# Reshaping a minibinder against a CBS domain protein

The binder covered a surface of two parts on its target, a CBS domain-containing protein from Pseudomonadaceae. One was a largely nonpolar helical face bordered by acidic residues, where the binder's first helix lay. The other was an exposed strand edge, which paired with the binder's first strand.

Target sequence: MKSVAEILRAKSHTHLFGVEPTTTVLEAALLMAEKDIGALVVMQGGELVGIVTERDFVRRVAALERSAYATTIEEVMTSNLFVVTPRDSNQYCMQLMTEKNLRHLPVLDNGKLVGLLSIRDLVRDITAEQESLIQHLEQYIRGA

Starting binder: RSLPEDYSPAFIDAFIKALRILRLHPDADELTYEEAKELIREYGGFRRRRYFEIDEDGTIYVYDANGNLLRVIR

Predicted structure:
């Protein structure tokens, strides 16, 4: 069972970017495209206030025919955040994402933003554990 | 109106990708650079906003719209 800290270390070359709430959707999409990323944190006064993703743009801007150059990130971001710590388990994070229908979890260490987990990060880690368990069970069944 | 007139190929490519992300133009991949420049003008659009990078220690790097580092917040 891996911790959030272990998962973040495995993705240490992945950069986390953020924008202010008054940033337009177009500006945020440009940043995502330039950095080749699909999610941003939203920061105000040095504090985390939201998360926005490409999925939010599709659902809350494009599907509603809103103006990307006039709509701000605070209008489309997720602001009711569920957060985790570096000590939380990958299993707890997956359970939380499933229960709350979330695709991303900010990671706070003593109130300080240190990372962002995606559902893809958790799936990759769980798949590796499942392969190891399957190999262990096969060895046990075939005899030791 | 005073525009930064040299949109780099990288910036234009990023703008085309942003149009695709936003589903504003289903045929964005077929746009010429000149057509993309016209759309940028229509949207009124330079990045005017700061952005942040956050590292694993929680250090925040503040950049201007052009990618120049403005400050570091620990």
């Amino acid at each position: 069972m891996k911790s959030v800290a272990e998962i973040l270390r495995a993705k240490s070359h992945t950069h986390l970017f953020g924008v202010e709430p008054t940033t337009t959707v177009l500006e945020a999409a440009l940043l995502m495209a330039e950095k080749d990323i699909g999610a941003l944190v939203v920061m105000q006064g040095g504090e985390l206030v939201g998360i926005v993703t490409e999925r939010d743009f599709v659902r809350r801007v494009a599907a509603l025919e809103r103006s990307a150059y006039a709509t701000t990130i605070e209008e489309v971001m997720t602001s009711n955040l569920f957060v985790v710590t570096p000590r939380d388990s990958n299993q707890y994070c997956m359970q939380l994402m499933t229960e709350k229908n979330l695709r991303h979890l900010p990671v706070l260490d003593n109130g300080k933003l240190v990372g962002l987990l995606s559902i893809r990060d958790l799936v990759r880690d769980i798949t590796a554990e499942q392969e190891s368990l399957i190999q262990h069970l096969e060895q046990y069944i075939r005899g030791a | 109106r005073s525009l930064p007139e040299d949109y780099s190929p990288a910036f234009i490519d990023a703008f085309i990708k942003a149009l695709r992300i936003l589903r504003l133009h289903p045929d964005a991949d077929e746009l010429t650079y000149e057509e993309a420049k016209e759309l940028i003008r229509e949207y009124g659009g330079f990045r005017r906003r700061r952005y942040f990078e956050i590292d694993e220690d929680g250090t925040i790097y503040v950049y201007d719209a052009n990618g120049n580092l403005l400050r570091v917040i620990r």

All structures and outcomes here were computed predictions, not laboratory measurements. Each trial altered the working design, the best so far, and its substitutions were kept only if the modelled interface improved. Numbered residues are the binder's unless marked as the target's.

## The strand edge and flanking loops

Trial 1 put asparagine in place of Arg48, whose backbone hydrogen-bonded to target Glu27, and leucine in place of Arg49, which grazed target Thr22, Thr23 and Glu27. The modelled interface was essentially unchanged. Asn48 found no lasting partner and Arg50 lost its salt bridge to target Glu20, losses perhaps offset by Leu49 settling against target Glu27.

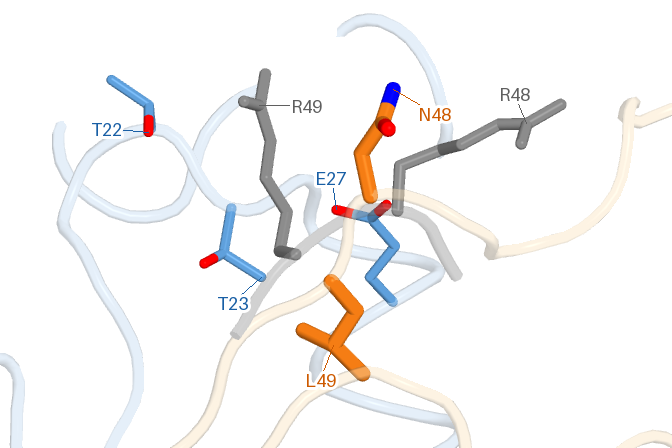
Asparagine in place of Arg48 and leucine in place of Arg49 near target Thr22, Thr23 and Glu27, with old side chains gray, new ones orange and target residues blue. Dashes in these pictures mark polar contacts in a single prediction; only those that persist from model to model count as bonds in the text.

Trial 2 placed lysine in place of Arg23, which touched target Val58 and Ala62, and glutamine in place of Glu53, which met target His15 and Phe17. The calculation was indifferent. Lys23 lost steady contact, while Gln53 kept both partners and the hydrogen bond to target His15, suggesting that the negative charge was dispensable.

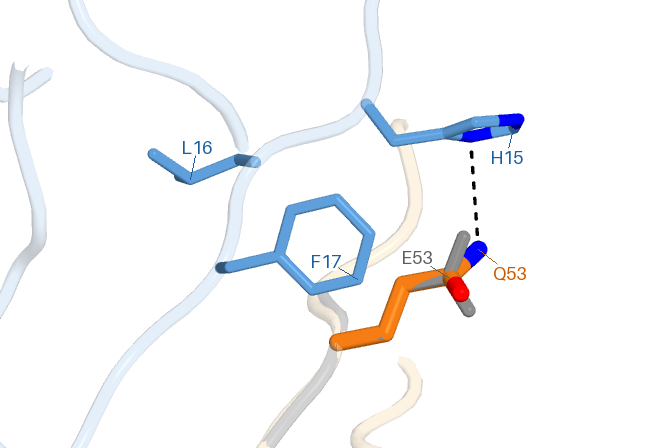
Glutamine in place of Glu53, beside target His15 and Phe17.

Trial 3 introduced phenylalanine in place of Tyr51, which lay against target Phe17, Leu31 and Lys35, and serine in place of Phe52, which covered target Gly18, Val19, Glu20 and Met43. The modelled interface improved, and both were kept. Phe51 retained its neighbors, while Ser52 held only the backbone hydrogen bond to target Gly18. Elsewhere, Ile21, Arg48 and Ile60 reached target Ala33, Glu34 and Gly46, respectively, so the pair may have let the binder seat itself better.

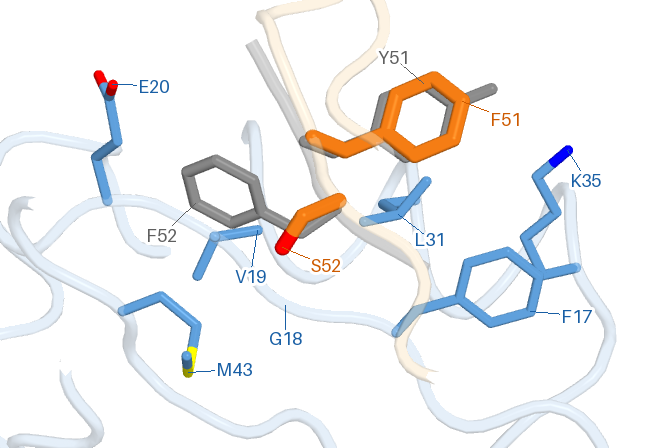
Phenylalanine in place of Tyr51 and serine in place of Phe52, near target Phe17, Gly18 and Leu31.

## The helical face and its rim

Trial 4 put leucine in place of Lys17, which touched target Ala33 and formed a salt bridge with target Asp36, and methionine in place of Phe46, which rested on target Leu26 and Glu27. The modelled interface deteriorated sharply. Leu17 kept only the alanine contact, and Met46 met target Leu26 and Leu30. Losing the charge, the aromatic ring or both could have been responsible.

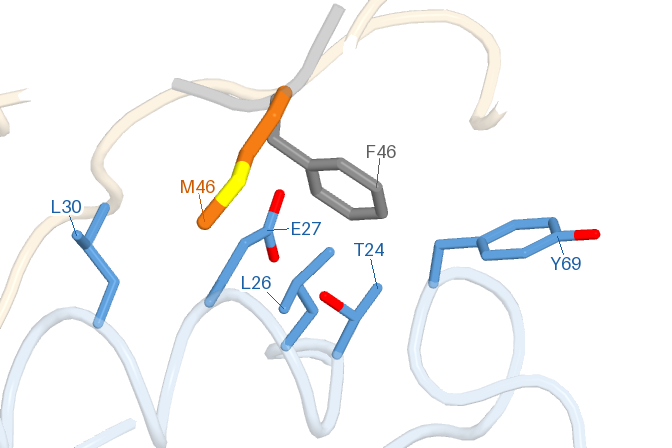
Methionine in place of Phe46, near target Leu26, Glu27 and Leu30.

In trial 5, histidine stood in place of Leu24, a neighbor of target Glu65, and arginine in place of Glu42, which had no regular target partner. The calculation disfavored the pair. Neither new residue engaged the target steadily; the lost leucine contact or the charge reversal may have mattered.

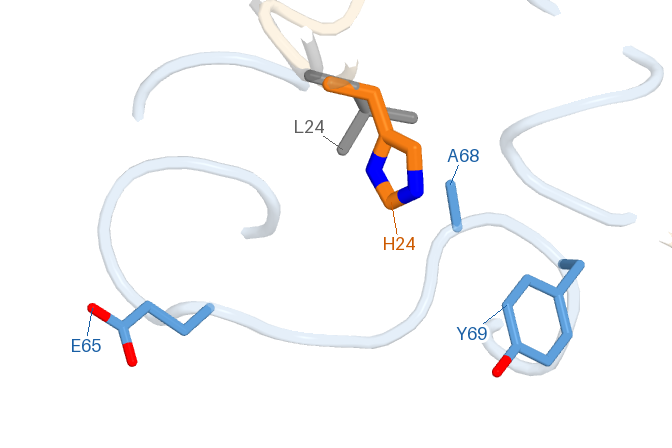
Histidine in place of Leu24, near target Glu65, Ala68 and Tyr69.

Trial 6 combined arginine in place of Lys17, the partner of target Ala33 and Asp36, with valine in place of Leu22, which touched target Leu26, Ala29 and Phe57. Favored by the calculation, both entered the working design. Arg17 kept the salt bridge and added a hydrogen bond to the backbone of target Ala33. Val22 met target Phe57 and Ala68, while Ala18 and Ile21 gained nonpolar contacts, suggesting a closer fit of the helix.

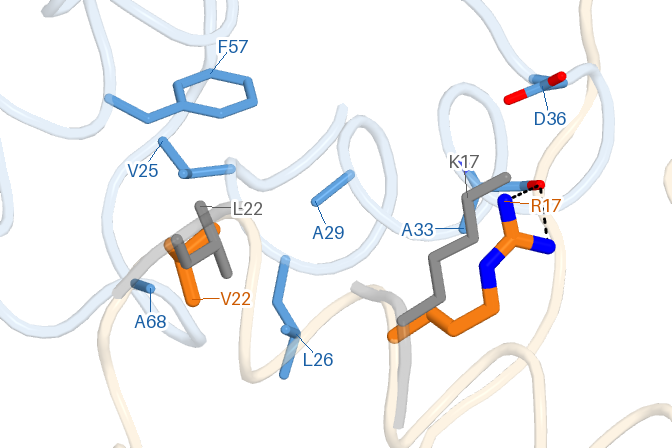
Arginine in place of Lys17 and valine in place of Leu22, near target Ala33, Asp36 and Phe57.

## The first helix and the arginine-rich loop

Trial 7 put glutamine in place of Ala18, which faced target Ala29 and Leu30, and leucine in place of Phe51, which adjoined target Phe17, Leu31 and Lys35. The calculation strongly disfavored them. The binder could no longer be placed reliably, leaving no contacts to interpret, though crowding by glutamine was a plausible cause.

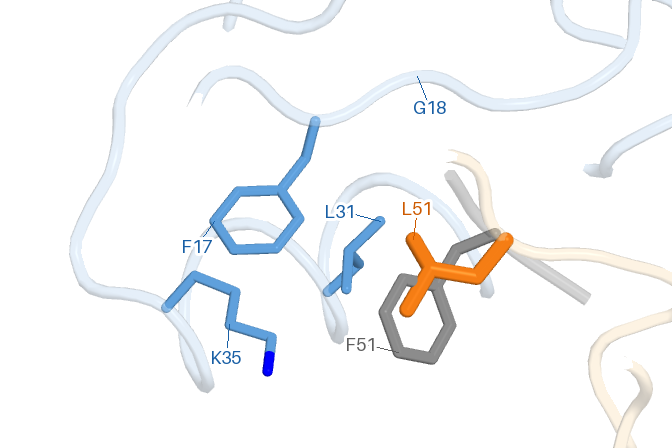
Leucine in place of Phe51, near target Phe17, Leu31 and Lys35.

Trial 8 brought arginine in place of Tyr43, which touched target Leu26 and Tyr69, and phenylalanine in place of Arg49, by now against target Thr23 and salt-bridged to target Glu27. The modelled interface deteriorated greatly. Arg43 kept only target Tyr69; Phe49 kept its neighbors without the bridge, and Arg48 lost its own bridge to target Glu34. Lost charge pairing probably contributed.

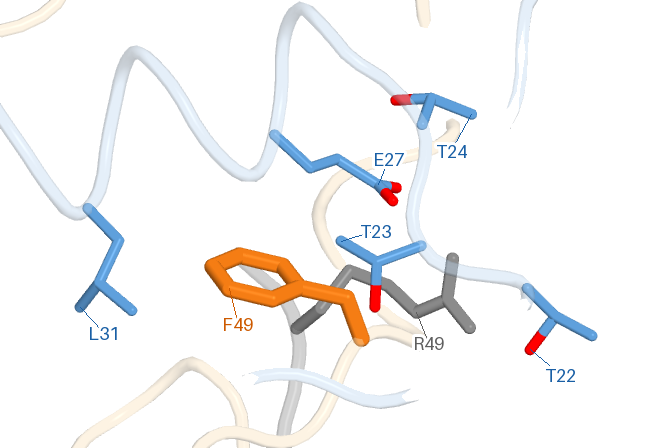
Phenylalanine in place of Arg49, beside target Thr23 and Glu27.

Trial 9 used serine in place of Ala18, opposite target Ala29 and Leu30, and lysine in place of Arg48, which paired with target Glu34. This combination was disfavored by the calculation. Ser18 kept its contacts, but Lys48 disengaged. A hydroxyl in nonpolar surroundings and a missing salt bridge were both plausible costs.

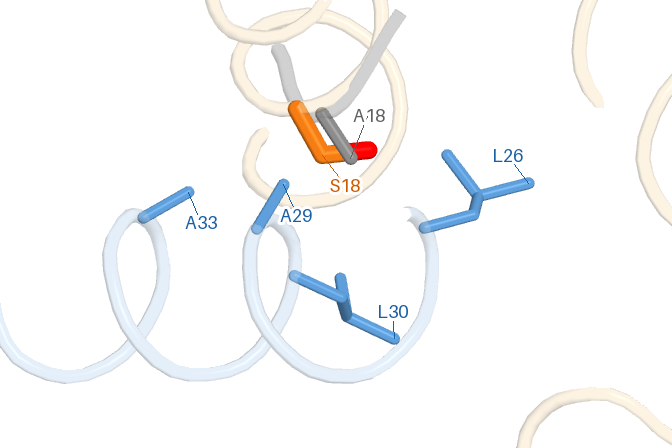
Serine in place of Ala18, facing target Ala29 and Leu30.

Trial 10 put arginine in place of Ile21, nestled among target Ala29, Ala33, Glu54 and Phe57, and leucine in place of Arg49, beside target Thr23 and Glu27. The modelled interface deteriorated. Arg21 formed salt bridges with target Asp36 and Glu54 but left target Ala29 and Phe57, and Leu49 could not bridge to target Glu27. The new polar bonds apparently did not repay these losses.

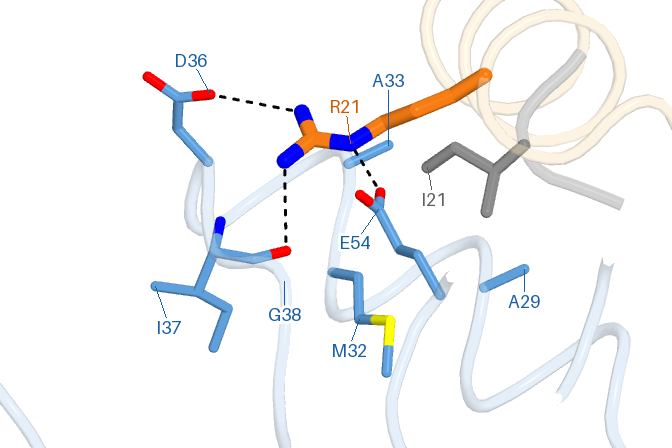
Arginine in place of Ile21, near target Ala33, Asp36 and Glu54.

## Side chains along the paired strand

Trial 11 tested lysine in place of Glu53, which met target His15 and Phe17, and serine in place of Asp57, which skimmed target Lys112 and Val114. The modelled interface held level. Lys53 kept both neighbors without the histidine hydrogen bond, and Ser57 remained peripheral, so that bond seemed to matter little.

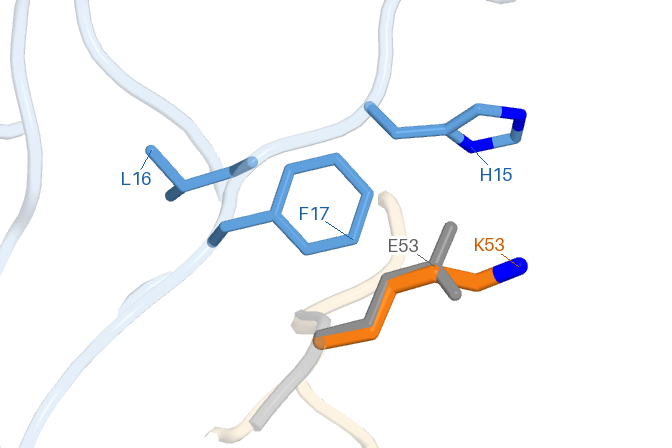
Lysine in place of Glu53, beside target His15 and Phe17.

Trial 12 set lysine in place of Arg50, salt-bridged to target Glu20, and glutamine in place of Phe51, among target Phe17, Leu31 and Lys35. The calculation heavily disfavored the result. Lys50 stayed in contact but lost the bridge, and Gln51 kept only target Leu31. A polar amide was probably a poor replacement for the ring, although the lost bridge could have shared the blame.

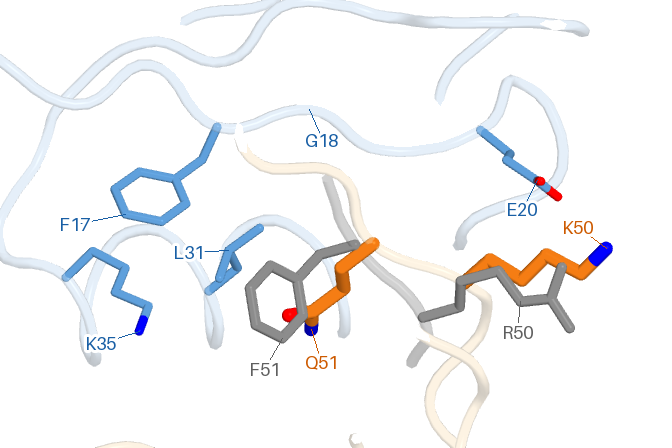
Lysine in place of Arg50 and glutamine in place of Phe51, near target Phe17, Glu20 and Leu31.

## The helices and adjoining loops

Trial 13 put glycine in place of Arg23, which touched target Val58 and Ala62, and isoleucine in place of Tyr43, which touched target Leu26 and Tyr69. The modelled interface improved, and both were carried forward. Gly23 merely brushed target Ala62 and Ile43 kept only target Tyr69, but Val22 gained target Val25 and Leu26. Trimming the periphery may have let the center pack more closely.

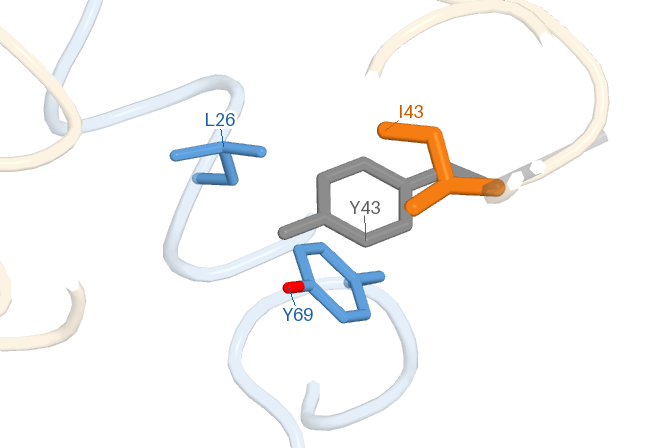
Isoleucine in place of Tyr43, near target Leu26 and Tyr69.

Trial 14 paired valine in place of Ala18, facing target Ala29 and Leu30, with arginine in place of Glu53, beside target His15 and Phe17. The modelled interface deteriorated severely. Both kept their neighbors, though Arg53 lacked the hydrogen bond, and Ala14, Arg17 and Ile21 lost contacts. Since position 53 had tolerated lysine, the likelier cause was valine propping the helix away.

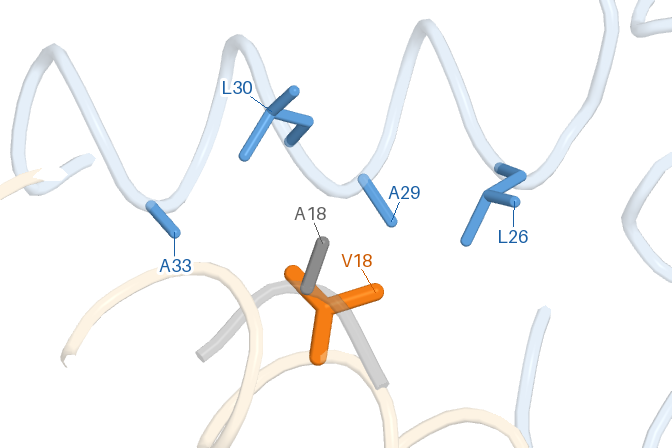
Valine in place of Ala18, facing target Ala29 and Leu30.

Trial 15 introduced histidine in place of Ile21, among target Ala29, Met32, Ala33, Glu54 and Phe57, and valine in place of Asp57, which skimmed target Lys112 and Val114. They were strongly disfavored by the calculation. His21 hydrogen-bonded to target Glu54 but lost target Met32 and Phe57, while Val57 stayed marginal. Nonpolar packing again seemed worth more than a polar bond.

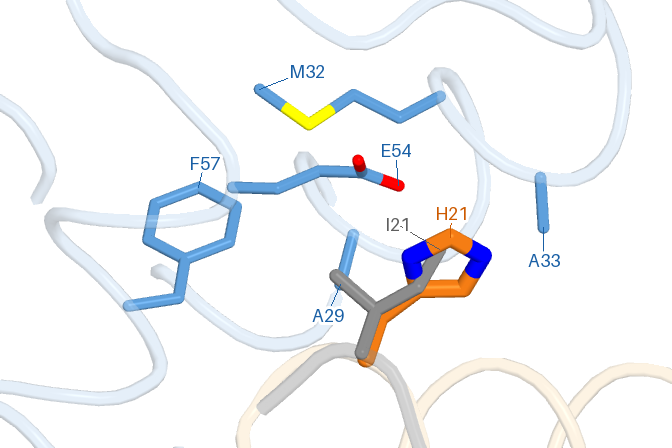
Histidine in place of Ile21, near target Met32, Glu54 and Phe57.

Trial 16 put methionine in place of Arg49, which engaged target Thr22, Thr23 and Glu27, and aspartate in place of Glu56, which grazed target Ser12 and Val114. The calculation disfavored them. Asp56 remained peripheral, and Met49 only leaned on target Glu27. Losing arginine's salt bridge and its hydrogen bond to target Thr22 was the likely cost.

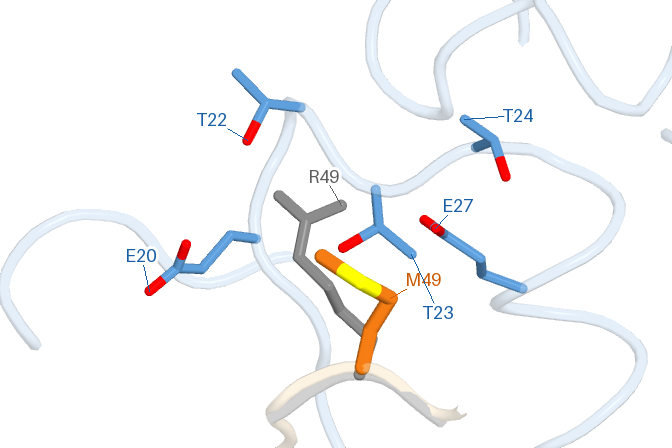
Methionine in place of Arg49, near target Thr22, Thr23 and Glu27.

Trial 17 used methionine in place of Arg17, hydrogen-bonded to the backbone of target Ala33, and tyrosine in place of Val22, among target Val25, Leu26, Phe57 and Ala68. The modelled interface deteriorated steeply. Met17 scarcely reached the target, Tyr22 lay against target Ala29, Glu54 and Phe57, and Ile21 lost much of its packing. Despite hydrogen-bonding to that glutamate, the bulky tyrosine may have displaced its neighbor.

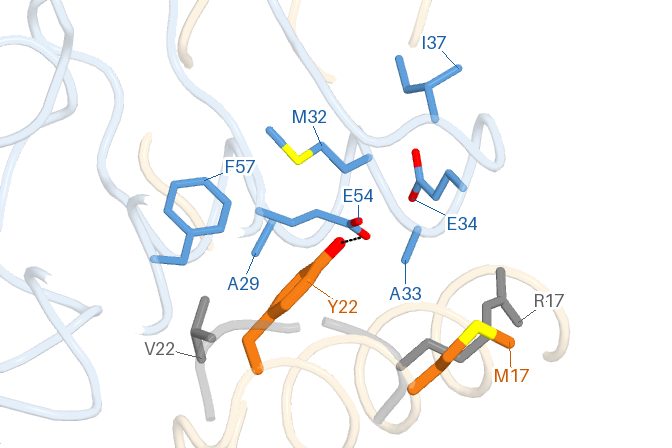
Methionine in place of Arg17 and tyrosine in place of Val22, near target Ala33, Glu54 and Phe57.

Trial 18 put valine in place of Phe46, which spanned target Leu26, Glu27 and Leu30, and asparagine in place of Arg48, which touched target Leu30 and bridged to target Glu34. The calculation disfavored this by a wide margin. Val46 kept only target Leu30, and Asn48 just brushed target Glu27. Asparagine had been tolerated in trial 1, but before that bridge existed, so either substitution could have contributed.

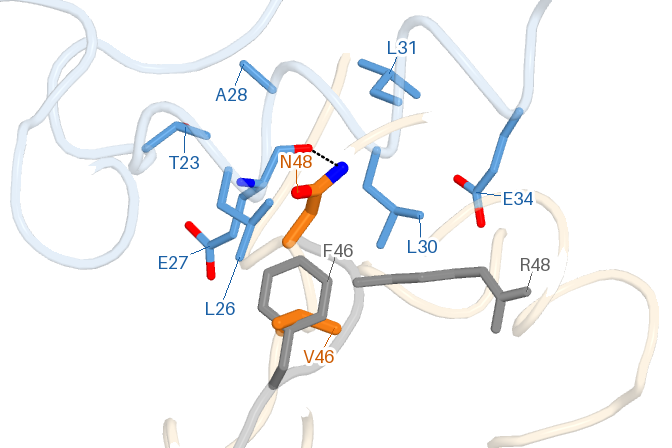
Valine in place of Phe46 and asparagine in place of Arg48, near target Leu26, Leu30 and Glu34.

## The whole interface

The best design emerged from trial 13 and was strongly favored by the calculation over the start. Its new residues were Arg17, Val22, Gly23, Ile43, Phe51 and Ser52, and its interface was confidently predicted.

Final binder: RSLPEDYSPAFIDAFIRALRIVGLHPDADELTYEEAKELIREIGGFRRRRFSEIDEDGTIYVYDANGNLLRVIR

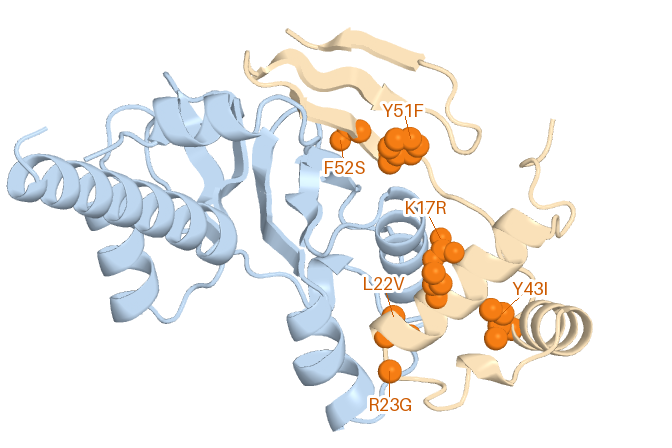
The final complex, with the target pale blue, the binder pale orange and substituted side chains as orange spheres.

Because substitutions came in pairs, individual preferences remained inferences. Against the target's helical face, the predictions favored tiny Ala18, aliphatic Ile21 and compact Val22, flanked by aromatic Phe46. At the strand edge, they favored backbone pairing through positions 52 and 54, with Phe51 against target Phe17 and Leu31. Around the rim, they favored Arg17 at the backbone of target Ala33, and arginines at 48, 49 and 50 opposite target Glu34, Glu27 and Glu20. Smaller residues suited positions 23, 43 and 52. The changes to avoid, by these predictions, were added bulk at 18 or 22, polar side chains at 21 or 51, and removal of established salt bridges in the loop.